# Fitting an antibody to a zinc-ribbon protein

The surface this antibody Fv covers is mostly strand, mixing lysines and arginines with hydrophobic side chains, and bordered by loops. It belongs to a zinc-ribbon domain-containing protein from Massilicoli timonensis. All structures and binding effects here are computed and would need confirming by experiment.

Target: MMILYSWGTKVKKSTYLGLRPCANCDGYTHYYLFRQVRYFSIFYIPIIQFTKSYFIGCSSCMRGTQIDKTAAKEYKERYARFPTQHHLERVFEMIQTWSAKKEGKEEKAQLLQEIGKICNFSGHEEYLENLIAEIDQGKQEEAACIEES

Starting antibody: VH: QVQLVQSGAEVKKPGSSVKVSCKASGGSSNSPLVSWVRQAPGQGLEWMGGIFTNLGDANYAQKFQGRVTITADESTSTAYMELSSLRSEDTAVYYCARARGSSSEDIVYGSGAMDIWGQGTTVTVSS VL: QSALTQPASVSASPGQSITISCTGTSSDFGGHGLVSWYQQHPGKAPKLLIFDVNKRPSGVSHRFSGSKSGNTASLTISGLQAEDEADYYCASSNRIGLIVFGTGTKVTVL

Structure prediction before any mutation:
Amino acid sequence: MMILYSWGTKVKKSTYLGLRPCANCDGYTHYYLFRQVRYFSIFYIPIIQFTKSYFIGCSSCMRGTQIDKTAAKEYKERYARFPTQHHLERVFEMIQTWSAKKEGKEEKAQLLQEIGKICNFSGHEEYLENLIAEIDQGKQEEAACIEES
Amino acid sequence: QVQLVQSGAEVKKPGSSVKVSCKASGGSSNSPLVSWVRQAPGQGLEWMGGIFTNLGDANYAQKFQGRVTITADESTSTAYMELSSLRSEDTAVYYCARARGSSSEDIVYGSGAMDIWGQGTTVTVSS
Amino acid sequence: QSALTQPASVSASPGQSITISCTGTSSDFGGHGLVSWYQQHPGKAPKLLIFDVNKRPSGVSHRFSGSKSGNTASLTISGLQAEDEADYYCASSNRIGLIVFGTGTKVTVL
Repeated sequence: MMILYSWGTKVKKSTYLGLRPCANCDGYTHYYLFRQVRYFSIFYIPIIQFTKSYFIGCSSCMRGTQIDKTAAKEYKERYARFPTQHHLERVFEMIQTWSAKKEGKEEKAQLLQEIGKICNFSGHEEYLENLIAEIDQGKQEEAACIEES
Repeated sequence: QVQLVQSGAEVKKPGSSVKVSCKASGGSSNSPLVSWVRQAPGQGLEWMGGIFTNLGDANYAQKFQGRVTITADESTSTAYMELSSLRSEDTAVYYCARARGSSSEDIVYGSGAMDIWGQGTTVTVSS
Repeated sequence: QSALTQPASVSASPGQSITISCTGTSSDFGGHGLVSWYQQHPGKAPKLLIFDVNKRPSGVSHRFSGSKSGNTASLTISGLQAEDEADYYCASSNRIGLIVFGTGTKVTVL
């Protein structure tokens, strides 16, 4: 008996959703919209492929939430001009450095101006503001913990 | 530190079925892709199938399609592999493994990298 | 059955470098071209050495390196040590997401 056909599944990255806290990874990780793609093949040649489902979550541990096609389309449209993963890595580093300064700390407005030289968060200003606030709060709590000991 | 702990060794008669469990413990990292790999005595590694535990979908190697069923229970962090219609050729060590995420822009878990492995479960099929 | 082709065995003296090849079709490498490498000592589970062609997990010695050109991937072990004596397997996922292992290579340290 000869088996000439098979089914397969891959999970592909679709849309970058930024750095977000992941409770399972205990830190900030890159979040994505993912597509579950099904393939049917004959002699290892795919002849049918289709997206079976959409999923948003952490790209490190894959913990997240399945969503429908309509919600996936909304994410794709909303994040179409969102900065890249590389931009966010740079921005995250800039915020951490700014937050860690004890002396000569720049105003937040200056930080935002420097970030704007790298990439644009138009339509996502609240995301950026929340990211800055969350990182800064974490650094202040870390510093307070050290001083008590 | 995640560990995969598999169920114990089994001795089976031809024509029967075996169900091996694989429980993740000891860590916060939970890759959703679990693969099952077997190794017959003196032989190489052979991929049997895998499951995306968060989606419930399984992929099967063509050779095992129709005989293998891979399932998962997210509430207990346990994956299962059941192999039916056992033959003496199915005598092997059966491993579960969890996938590592890929750095590829297009593919997260499609590269086949298996980062964490269970200790193995010996299944012996004899009459 | 499709399997990635590896040499059956490779041997060298301590301190030398060896290279293990892993050859398949473009379909075996899924168009993405990624490959992983595993080390297996007798009686033990495999251990991931290299993923995504050339990346090392934390805790894996820098003596292990990977590369790929066309449909041939290579694992290089430099500064060969007695503990490197083991079986080595490559793997990738094909065009539809099914995993394909290599035939395996036994490394002997002379």

H: and L: mark the antibody's heavy and light chains, each numbered sequentially. Unprefixed residues are the target's.

## H:G101P

Q: H:Gly101, in CDR-H3, has no steady target contact. What does proline do there?

A: Predicted affinity increases, and the substitution is kept. The proline rests against Met62, probably adding hydrophobic contact while stiffening the loop.

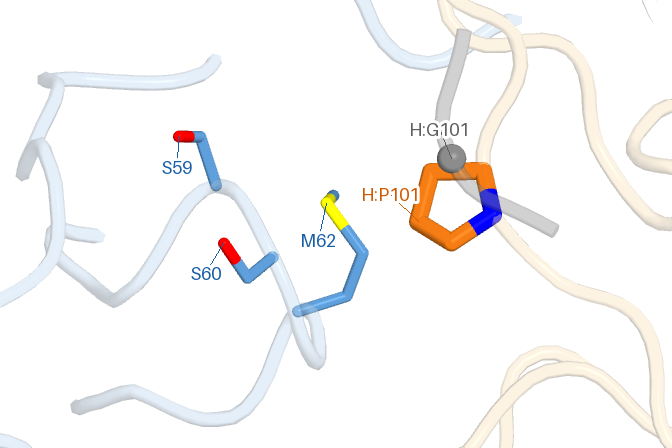
H:G101P near Ser59, Ser60 and Met62, with the old side chain gray, the new one orange and target residues blue. Each close-up shows one of several predicted models, with close polar atoms joined by dashes; the description keeps to bonds found in a majority of the models.

## H:E105D and H:V108T

Q: In CDR-H3, H:Glu105 pairs backbones with Lys13, and H:Val108 touches Lys10. What if one shortens and the other turns polar?

A: Computed binding holds about level, so the running best stands. Aspartate keeps the backbone hydrogen bond, which needs no particular side chain, while threonine only grazes Lys10.

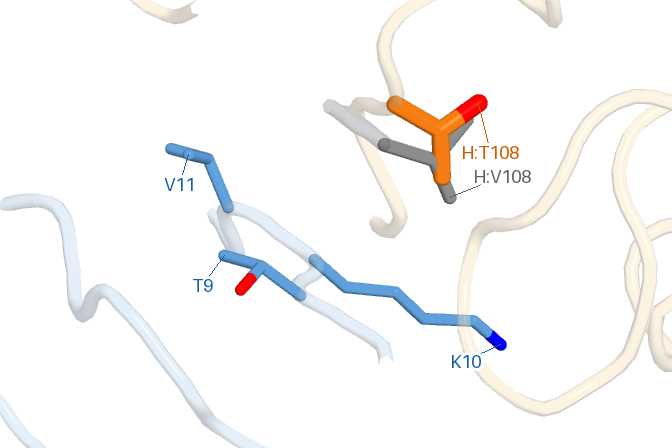
H:V108T beside Thr9, Lys10 and Val11.

## H:G56R and L:R95D

Q: H:Gly56 in CDR-H2 has no steady contact, and the backbone of L:Arg95 in CDR-L3 hydrogen-bonds to Lys10. How do these charge changes fare?

A: Computed binding goes up, and both carry forward. H:Arg56 finds no steady partner, L:Asp95 keeps the backbone bond, and contacts appear elsewhere with Ser6, Val11 and Gln66. An acid may suit the neighborhood of Lys10 better, but the two effects cannot be separated.

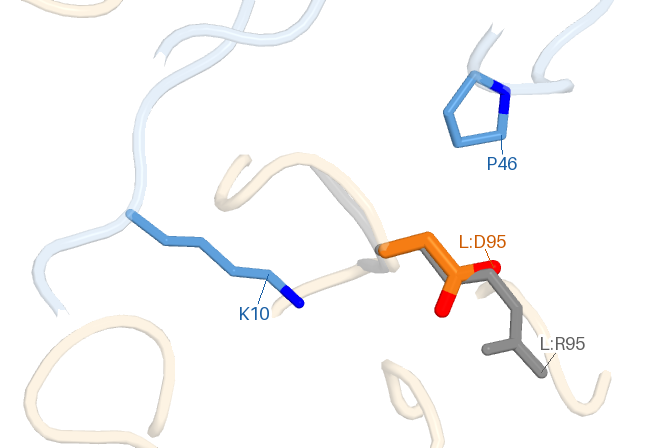
L:R95D with Lys10 and Pro46.

## H:L33I and H:D106E

Q: H:Leu33 in CDR-H1 brushes Met62, and H:Asp106 in CDR-H3 brushes Lys12 and Lys13. Do conservative swaps matter?

A: Predicted affinity hardly moves, and neither is kept. Isoleucine makes no steady contact and glutamate stays marginal. Contacts with Arg63 and Gln66 lapse elsewhere, at little apparent cost.

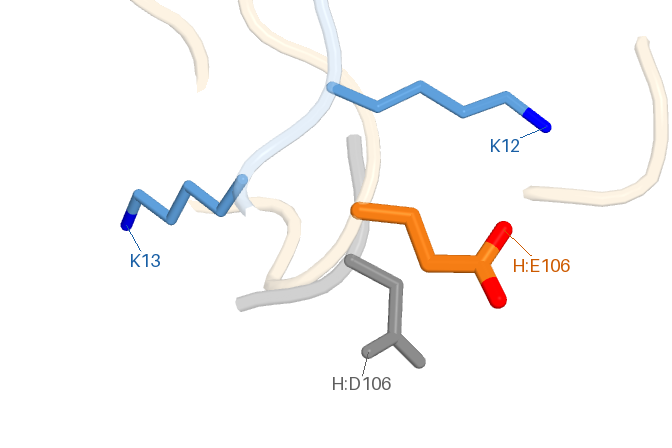
H:D106E near Lys12 and Lys13.

## H:L55R and H:Y109K

Q: H:Leu55 in CDR-H2 lies against Gln36, Phe55 and Gln66. H:Tyr109 in CDR-H3 touches Lys10 and Val11, pairing backbones with the latter. What if both become basic?

A: Predicted affinity decreases sharply, and the variant is dropped. No reliable binding arrangement emerges. Trading two packing side chains for positive charges plausibly clashes with this basic surface, though either could be responsible.

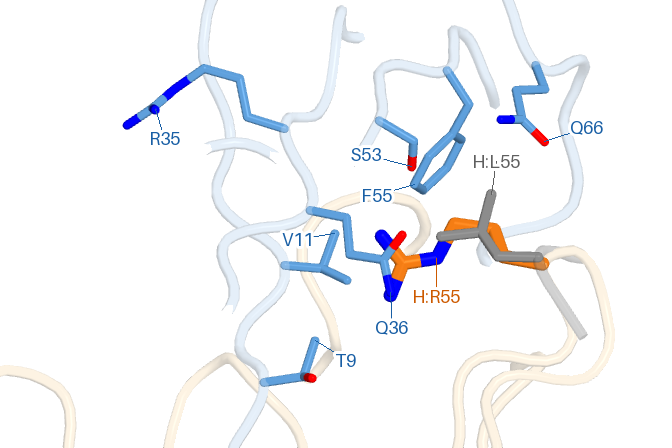
H:L55R laid onto the earlier pose, near Gln36, Phe55 and Gln66.

## H:D57N

Q: H:Asp57 in CDR-H2 hydrogen-bonds to Gln36 and forms a salt bridge with Lys52. Can its neutral counterpart stand in?

A: Computed binding goes down, so aspartate stays. Asparagine still touches Gln36 but offers Lys52 only a hydrogen bond, and contacts with Arg63 and Gln66 disappear elsewhere. The lost charge pair is a likely cause.

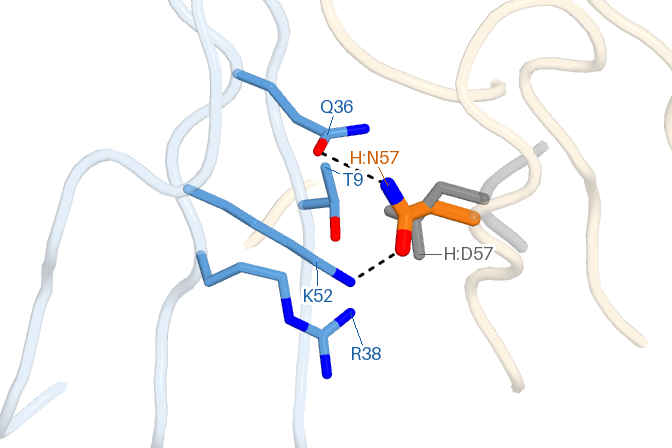
H:D57N among Thr9, Gln36, Arg38 and Lys52.

## H:D106W and H:V108T

Q: H:Asp106 skims Lys12 and Lys13. In the running best, H:Val108 pairs backbones with Val11 and touches Lys13, Phe34 and Met62. What follows from tryptophan and threonine?

A: Predicted affinity increases, making this the running best. The antibody shifts, and tryptophan lies across Lys10, Val11, Lys12 and Val37, while threonine barely reaches Thr9 and Lys10. H:Asp57 gains a hydrogen bond to Thr9, and H:Asn59 one to Trp7's backbone. The broad ring plausibly suits the valines and the lysines' hydrocarbon stems, although this variant cannot apportion the credit.

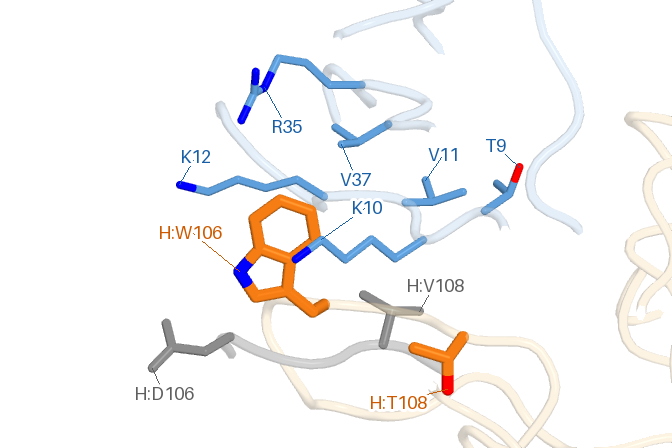
H:D106W and H:V108T near Lys10, Val11, Lys12 and Val37, with the old binder laid onto the new pose.

## H:W106E

Q: H:Trp106 covers Lys10, Val11, Lys12 and Val37. With two lysines there, how does glutamate compare?

A: Computed binding goes down, and tryptophan remains. The pose moves, glutamate only grazes Lys12, and the Trp7 bond is lost. This lone substitution suggests that the ring's packing matters.

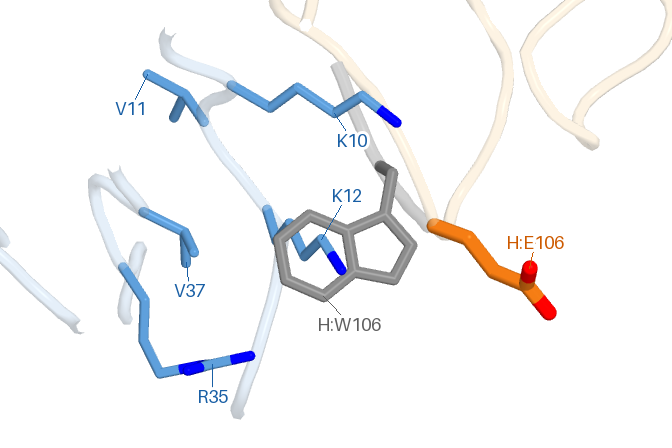
H:W106E with Lys10, Val11, Lys12 and Val37.

## H:E105D

Q: H:Glu105 now forms a salt bridge with Lys12 besides its backbone bond to Lys13. Does a shorter acid change things?

A: Predicted affinity is essentially unchanged, and glutamate stays. Aspartate preserves both interactions, so either length appears to serve.

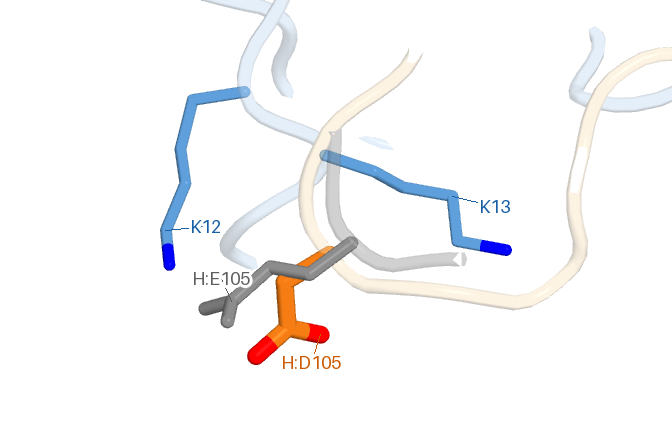
H:E105D beside Lys12 and Lys13.

## H:W106E and L:D28N

Q: H:Trp106 spans the lysine and valine patch, while L:Asp28 in CDR-L1 has no steady contact. What does replacing both do?

A: The result is a decrease in predicted affinity, and neither is adopted. In a shifted pose, glutamate forms salt bridges with Lys10 and Lys12 but leaves both valines. L:Asn28 has no steady partner either. Charge pairing apparently cannot replace the ring's coverage.

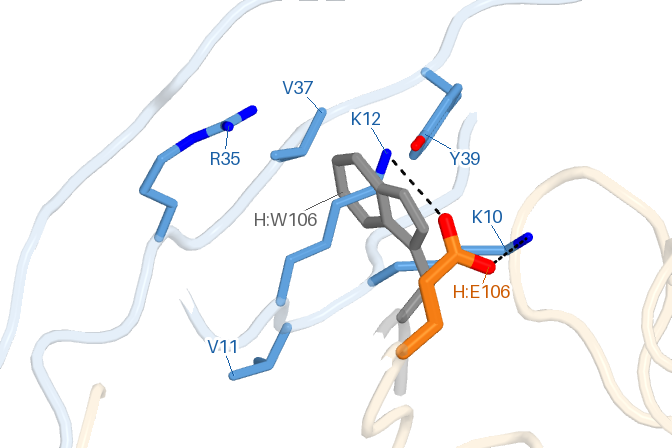
H:W106E near Lys10, Val11, Lys12, Val37 and Tyr39.

## H:S103D and H:W106E

Q: H:Ser103 in CDR-H3 lightly touches Lys13, and H:Trp106 sits on its four-residue patch. How do two acids fare?

A: Down goes computed binding, leaving the running best in place. H:Asp103 still only brushes Lys13. Glutamate pairs with Lys10 and touches Lys12, but the valine contacts and Trp7 bond are missing again, probably for want of the ring.

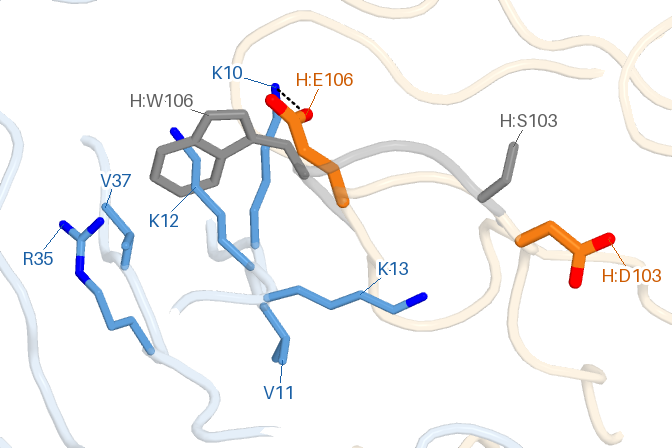
H:W106E and H:S103D with Lys10, Val11, Lys12, Lys13 and Val37.

## H:D57N and H:W106Y

Q: H:Asp57 now hydrogen-bonds to Thr9 and Gln36 and pairs with Arg38, while H:Trp106 covers the lysines and valines. Can an amide and a smaller aromatic substitute?

A: Predicted affinity decreases steeply, and both are discarded. The antibody repositions, asparagine retains only the Thr9 bond, and tyrosine makes no steady contact. Two anchors seem to weaken together, so tyrosine's own share is unknown.

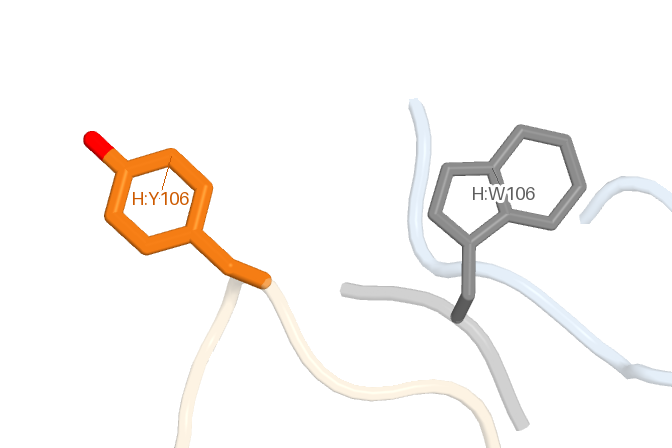
H:W106Y, with the old binder laid onto the new pose and no target residue close enough to draw.

## H:F52W and H:D57E

Q: In CDR-H2, H:Phe52 nestles against Val11 and Met62, and H:Asp57 engages Thr9, Gln36 and Arg38. What if both grow?

A: Computed binding goes down a long way, and neither carries forward. Tryptophan keeps its neighbors and adds Thr9, while glutamate pairs with both Arg38 and Lys52. However, bonds to Gln36, from H:Asn59 to Trp7 and from H:Tyr109 to Thr9 vanish. Extra bulk may disturb that network, but the contacts do not fully explain so large a drop.

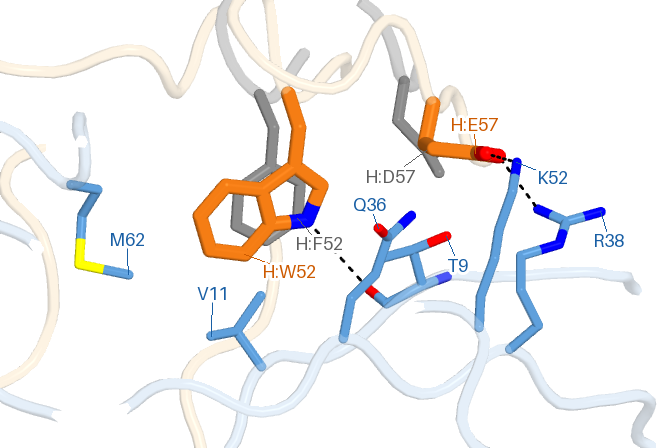
H:F52W and H:D57E among Thr9, Val11, Gln36, Arg38, Lys52 and Met62.

## H:S104E and H:E105R

Q: In CDR-H3, H:Ser104 skims Lys13, and H:Glu105 holds Lys12 and Lys13's backbone. What if the acid moves one place and arginine takes its spot?

A: A large decrease in predicted affinity rules this variant out. The model finds no dependable pose. Arginine facing Lys12 would turn attraction into repulsion, a plausible cause, though H:S104E may contribute.

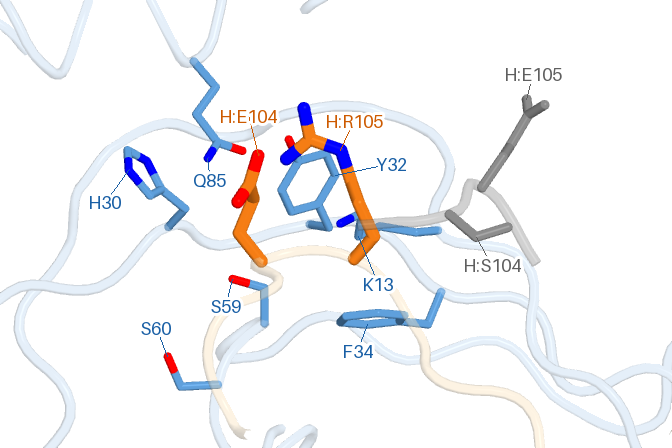
H:S104E and H:E105R laid onto the earlier pose, near Lys13, His30, Tyr32 and Phe34.

## What the target wants

The best design overall carries H:G56R, H:G101P, H:D106W, H:V108T and L:R95D. Its predicted affinity is far above the starting antibody's, and its interface is modelled with confidence.

Final antibody: VH: QVQLVQSGAEVKKPGSSVKVSCKASGGSSNSPLVSWVRQAPGQGLEWMGGIFTNLRDANYAQKFQGRVTITADESTSTAYMELSSLRSEDTAVYYCARARPSSSEWITYGSGAMDIWGQGTTVTVSS VL: QSALTQPASVSASPGQSITISCTGTSSDFGGHGLVSWYQQHPGKAPKLLIFDVNKRPSGVSHRFSGSKSGNTASLTISGLQAEDEADYYCASSNDIGLIVFGTGTKVTVL

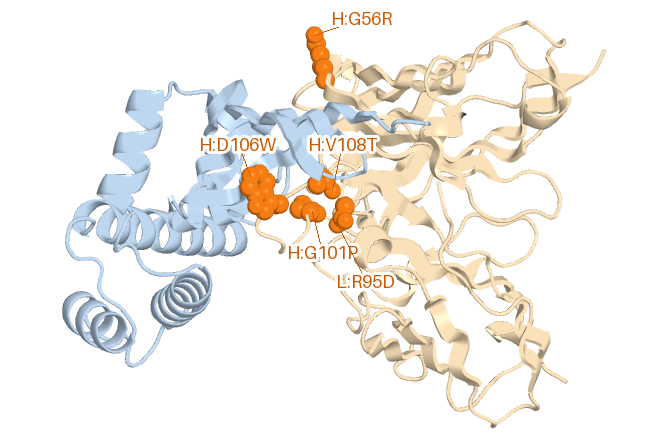
The final complex, with the target pale blue, the binder pale orange and side chains that differ from the start as orange spheres.

The predictions favor a CDR-H3 that follows the target strand from Gly8 to Lys13. It uses tryptophan at H:106 over the lysines and valines, either acid at H:105 for Lys12, and backbone pairing from H:Ile107 to Val11. H:Tyr109 lies against Gly8 and Thr9, and proline suits H:101 near Ser60.

In CDR-H2, they favor aspartate at H:57 for Thr9, Gln36 and Arg38. H:Phe52 on Val11 and Met62, and H:Leu55 on Gln36, supply hydrophobic packing.

They disfavor glutamate in place of H:Trp106, even with new salt bridges, and neutralizing H:57. Paired changes also warn against enlarging H:52 and H:57 together, making H:55 and H:109 both basic, or combining glutamate at H:104 with arginine at H:105.